Designing a minibinder against bis(5'-nucleosyl)-tetraphosphatase

The starting design was a 70-residue helical minibinder that lay against the strands and nearby loops of its target, the asymmetrical bis(5'-nucleosyl)-tetraphosphatase of Candidatus Sungbacteria.

Target sequence: MTAHIERSAGAVVFCGSGRSRRYLLLHHARKGPAPKEYWSFPKGHIEKGETSEDAARREIAEESGLWDVKIIPGFRAGERYIYTWRGKKTLKFVVWFVARTREKKITLSREHIGGVWLPYADAYKKVFYPGTKRILKKADTFLNRIAKSKTRR

Starting binder: DSEEAEEFIKELKEGVANGMSVEEVKKAIKKYLKRSGREKFLDLLDEVASDDPMTPADLILFLAFIMSDQ

From the binder's third helix, Leu44 and Val48 touched target Ile5 and Phe93 respectively, while Glu47 and Asp51 formed salt bridges with target Arg7. The following loop ran beside target Arg76 to Gly78, and the fourth helix laid Leu61, Phe62 and Phe65 around target Leu91. Every structure and outcome here came from computational prediction, with nothing measured.

The first step put histidine in place of Phe62 and threonine in place of Phe65, and predicted recognition of the target deteriorated. Both rings had covered target Ile5 and Leu91. The variant could not be placed reliably, but more polar side chains plausibly suited this greasy surface less well. The starting design remained the incumbent, the best so far and the base for further changes.

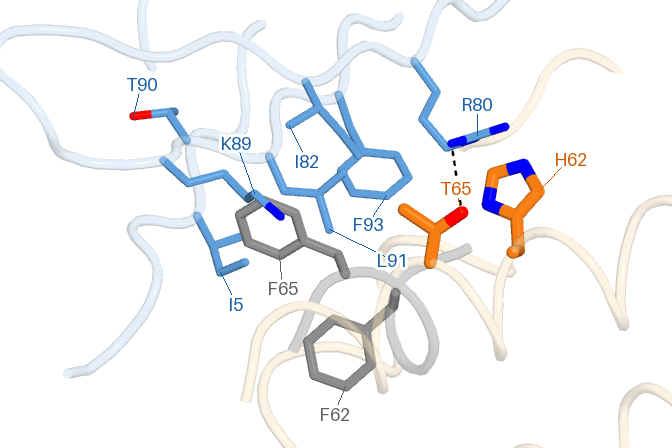
Binder positions 62 and 65, with the old phenylalanines in gray, the new histidine and threonine in orange, and target residues including Ile5 and Leu91 in blue. Here and below, any dashes link polar atoms that lie close in one sampled model; the text follows the consensus of the predictions, so the two can differ.

As for serine in place of Asp52, asparagine in place of Asp58 and aspartate in place of Phe62, the binder was predicted to bind worse. Its position was uncertain. The changes removed the charges that paired with target Arg76 and Arg80 and put a charge at a hydrophobic contact, any of which could have hurt.

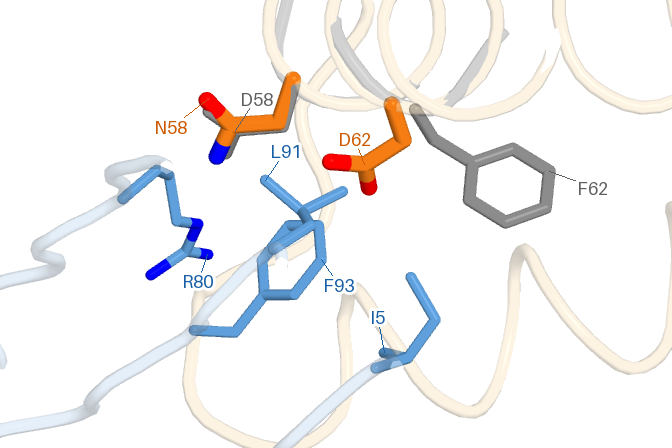
Aspartate in place of Phe62 and asparagine in place of Asp58, overlaid on the earlier pose near target Ile5, Arg80 and Leu91.

The variant with isoleucine in place of Pro53 and glutamate in place of Ser68 roughly kept the incumbent's predicted affinity and was not adopted. The proline had rested on target Arg76, Ala77 and Gly78, while the serine only grazed target Lys89. No dependable structure emerged to explain the tolerance.

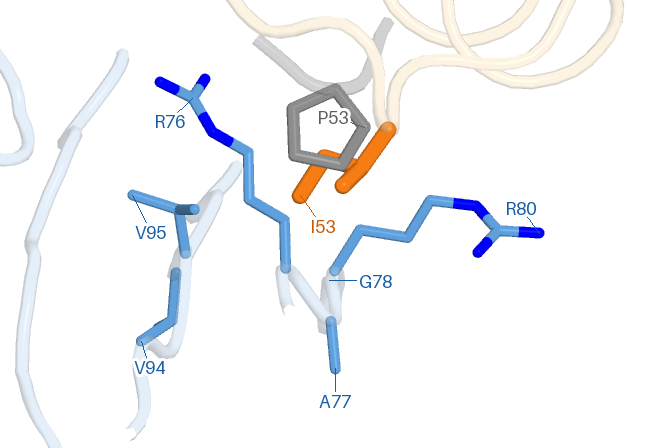
Isoleucine in place of Pro53, beside target Arg76, Ala77 and Gly78.

With tyrosine in place of Phe65, predicted recognition continued essentially unaltered, and the incumbent stood. The new ring kept most of the old packing and hydrogen-bonded to the backbone of target His4 and Lys89. However, it left target Ile5, and binder Asp69 lost its hydrogen bond to target Ala3, so gains and losses may have cancelled.

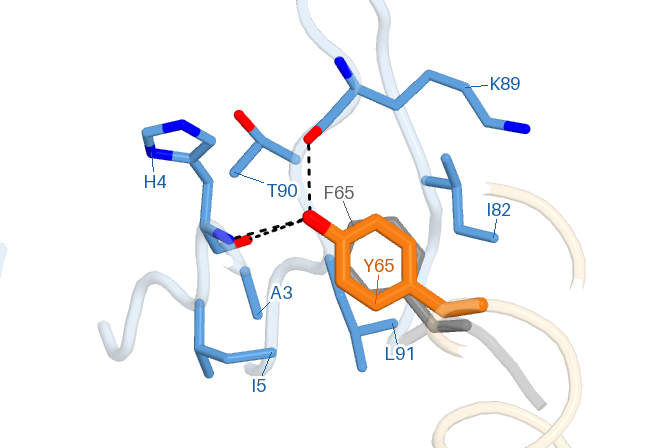
Tyrosine in place of Phe65, among target His4, Ile5, Ile82 and Lys89.

Given glutamine in place of Glu47 and valine in place of Pro53, the binder ended up with better predicted binding and became the incumbent. Gln47 traded the salt bridge to target Arg7 for a backbone hydrogen bond. Val53 gave up a backbone hydrogen bond to target Arg80 but extended its nonpolar contact to target Val95. Binder Asp51 also gained contacts with target Ser52, Arg76 and Val95, suggesting that the pair of changes seated this region more snugly.

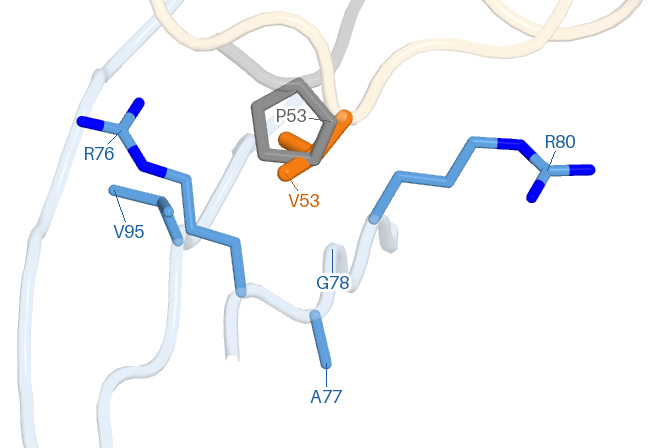
Valine in place of Pro53, near target Arg76, Gly78 and Val95.

The variant with isoleucine in place of Lys40 and glutamine in place of Leu61 lost a great deal of predicted affinity. Lys40 had only brushed target Met1, whereas Leu61 had leaned on target Arg80 and Leu91. A polar amide may have filled that spot poorly, though the binding geometry was unresolved.

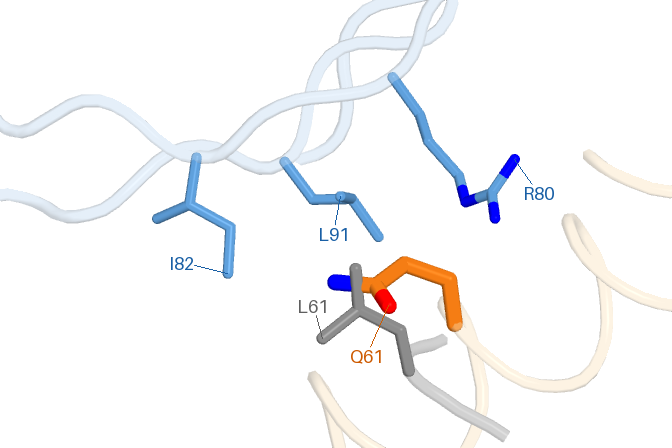
Glutamine in place of Leu61, beside target Arg80, Ile82 and Leu91.

When a step put tyrosine in place of Phe41, glutamate in place of Asp51 and glutamine in place of Asp69, predicted recognition improved greatly. Positions 41 and 69 had scarcely reached target Ala3, and both now packed against it, with Tyr41 hydrogen-bonding to its backbone, presumably through the added hydroxyl. The longer Glu51 kept the salt bridges to target Arg7 and Arg76. Binder Lys40, Leu44 and Asp52 gained contacts with target Thr2, Arg7 and Arg76 respectively. No change could be credited alone, and all three were carried forward.

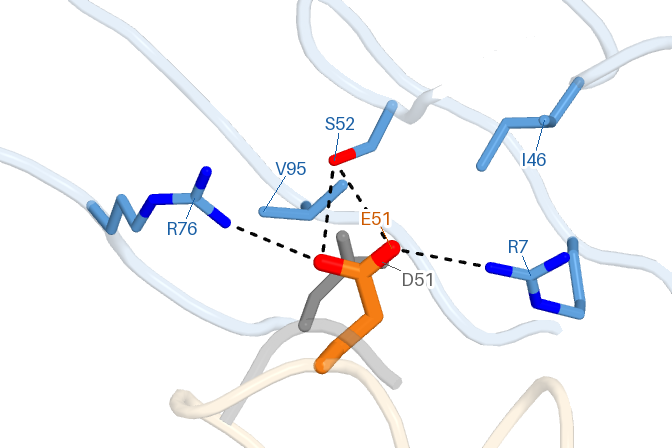
Glutamate in place of Asp51, among target Arg7, Ser52, Arg76 and Val95.

As for leucine in place of Val53 and tyrosine in place of Gln69, modelled binding ended up far worse. Leu53 lost touch with target Gly78, while Tyr69 reached target Met1 and the backbone of target Lys89. Binder Lys40 and Gln47 lost their hydrogen bonds, so the bulkier residues may have shifted the third helix.

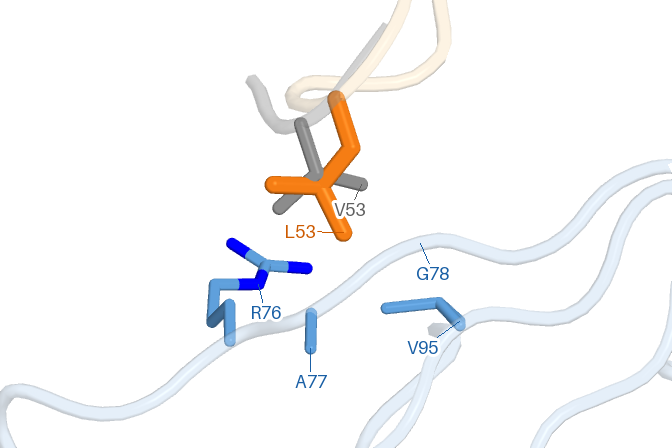
Leucine in place of Val53, near target Arg76, Gly78 and Val95.

The variant with methionine in place of Leu44, isoleucine in place of Phe65 and glutamate in place of Gln70 fell sharply in predicted affinity. It had no trustworthy placement. Gln70 had been peripheral, so the likelier causes were disturbing Leu44's fit against target Ile5 and Arg7 or removing the broad ring of Phe65.

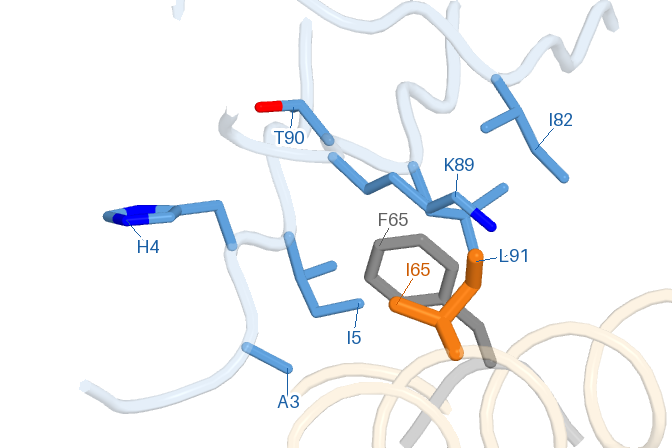
Isoleucine in place of Phe65, among target Ile5, Ile82 and Leu91.

With aspartate in place of Gln47, isoleucine in place of Asp58 and valine in place of Gln69, predicted recognition deteriorated severely. Gln47 had hydrogen-bonded to target Arg7, Asp58 had paired with target Arg80, and Gln69 had touched target Ala3. Isoleucine could not supply that salt bridge, but the structure was too uncertain to assign blame.

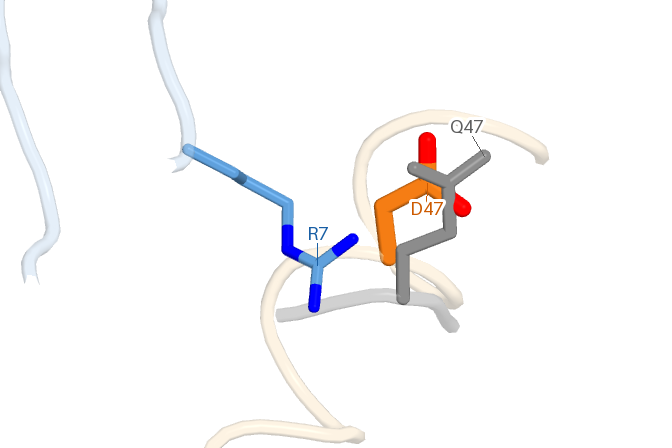
Aspartate in place of Gln47, superimposed on the earlier pose beside target Arg7.

Given leucine in place of Tyr41, glutamine in place of Leu44 and isoleucine in place of Val48, the binder was expected to bind far worse. Leu41 made no lasting contact where tyrosine had held target Ala3, and the polar Gln44 merely skimmed the surface. Ile48 added contact with target Ile5, apparently too little to offset the loosened grip on the target's N-terminal segment.

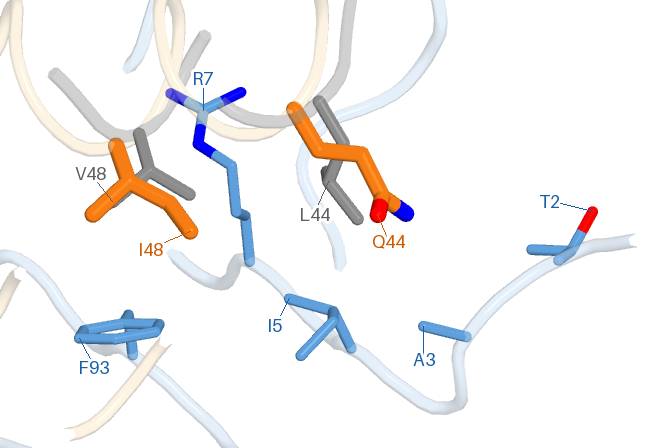
Isoleucine in place of Val48 and glutamine in place of Leu44, near target Ile5, Arg7 and Phe93.

The variant with serine in place of Val48 and tyrosine in place of Phe65 suffered a large loss of predicted affinity. No clear binding arrangement emerged. Since the tyrosine alone had been neutral in the starting design, suspicion fell on the small, polar serine, a poor substitute for valine against target Arg7 and Phe93.

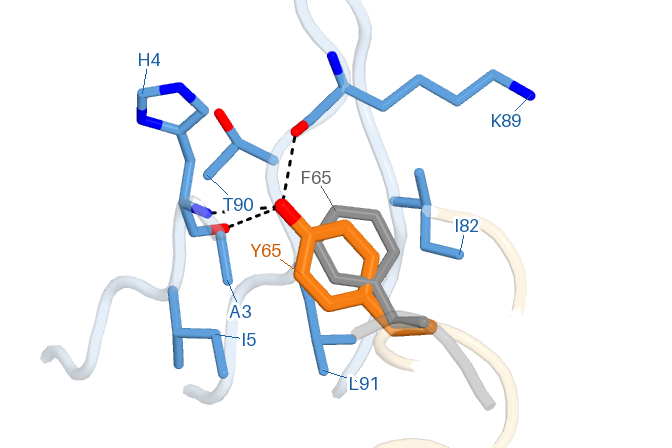
Tyrosine in place of Phe65, beside target Ala3, Ile82 and Leu91.

With glutamine in place of Asp52, glutamine in place of Asp58 and tryptophan in place of Leu61, predicted recognition worsened greatly. The aspartates had paired with target Arg76 and Arg80, and the leucine had met target Leu91. Lost charge or crowding by the large ring could have been responsible, but no reliable structure distinguished them.

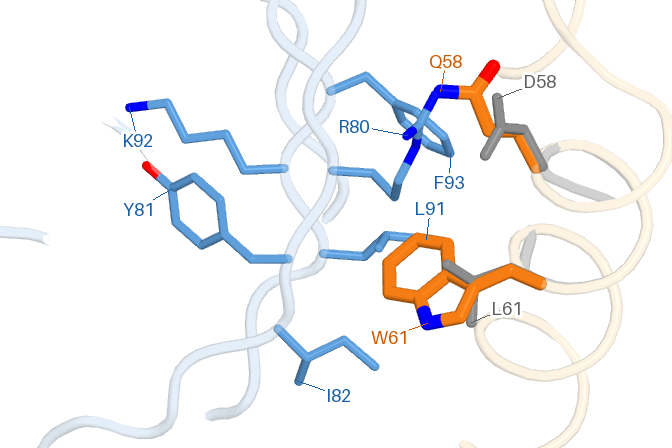
Tryptophan in place of Leu61 and glutamine in place of Asp58, overlaid on the earlier pose near target Arg80, Ile82 and Leu91.

As for phenylalanine in place of Met54, the binder ended up with better predicted binding and became the incumbent. Methionine had touched only target Phe93, whereas the ring also covered target Gly78 and Val95, probably filling this nonpolar patch more completely. Binder Ile66 gained contact with target Ala3, although binder Asp52 lost its salt bridge.

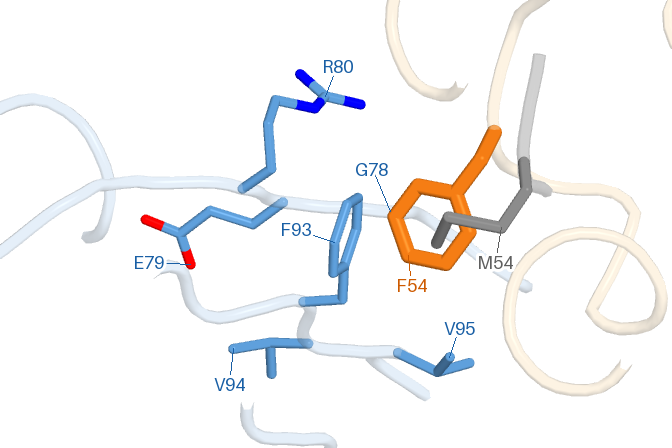
Phenylalanine in place of Met54, beside target Gly78, Phe93 and Val95.

The variant with methionine in place of Glu51 lost predicted affinity. Methionine packed against target Arg7, Phe93, Val94 and Val95 and made a backbone hydrogen bond to target Arg76. Gone, however, were the salt bridges and the hydrogen bond to target Ser52, suggesting that charge mattered more than extra packing between these arginines.

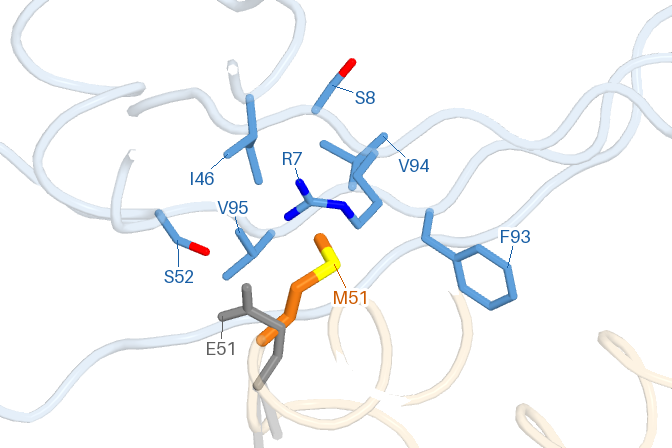
Methionine in place of Glu51, among target Arg7, Ser52, Phe93 and Val95.

With asparagine in place of Phe65 and tryptophan in place of Gln70, predicted recognition deteriorated. The phenylalanine had spanned target Ala3, Ile5, Ile82 and Lys89 to Leu91, of which asparagine reached only Leu91. Trp70 found no stable partner, so the lost ring was the likelier cause.

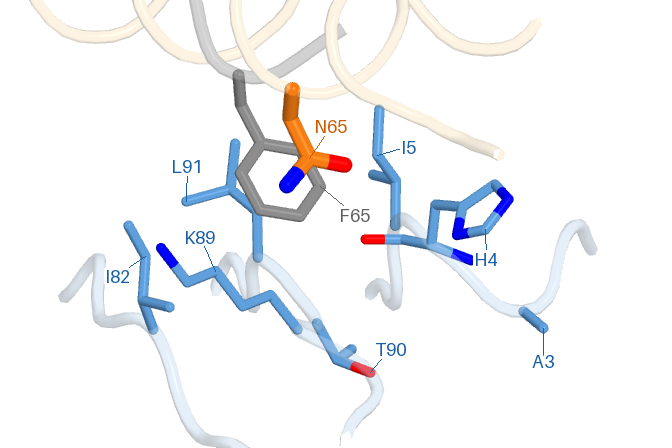
Asparagine in place of Phe65, near target Ile5, Ile82 and Leu91.

The best design overall therefore carried Tyr41, Gln47, Glu51, Val53, Phe54 and Gln69. It was predicted to bind far better than the start, with a confidently modelled interface.

Final binder: DSEEAEEFIKELKEGVANGMSVEEVKKAIKKYLKRSGREKYLDLLDQVASEDVFTPADLILFLAFIMSQQ

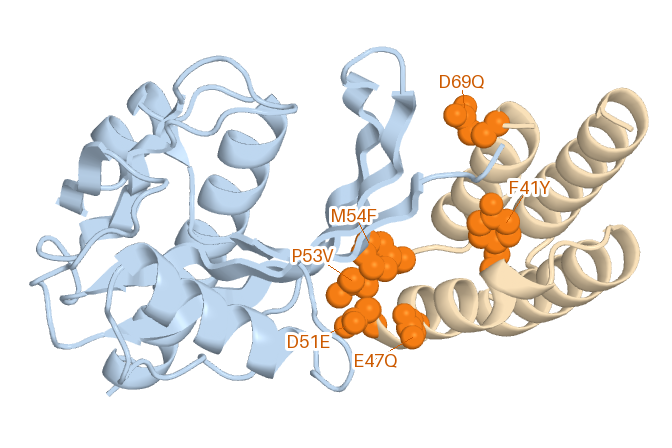
The whole final complex, with the target pale blue, the binder pale orange and the changed side chains as orange spheres.

The predictions favored a broad hydrophobic face: binder Leu44, Val48, Leu61 and Phe62 over target Ile5, Leu91 and Phe93, aromatic rings at binder positions 54 and 65, and a compact valine at 53. Around it they favored acids facing arginines, most clearly binder Glu51 between target Arg7 and Arg76, and less certainly binder Asp58 at target Arg80. Binder Gln47 at target Arg7, and binder Tyr41 and Gln69 at target Ala3, were supported only in combination with other changes. The predictions argued against removing the charge at 51 and, on evidence from grouped changes, against making the hydrophobic face polar, giving up the ring at 65, or enlarging 53 and 69 together.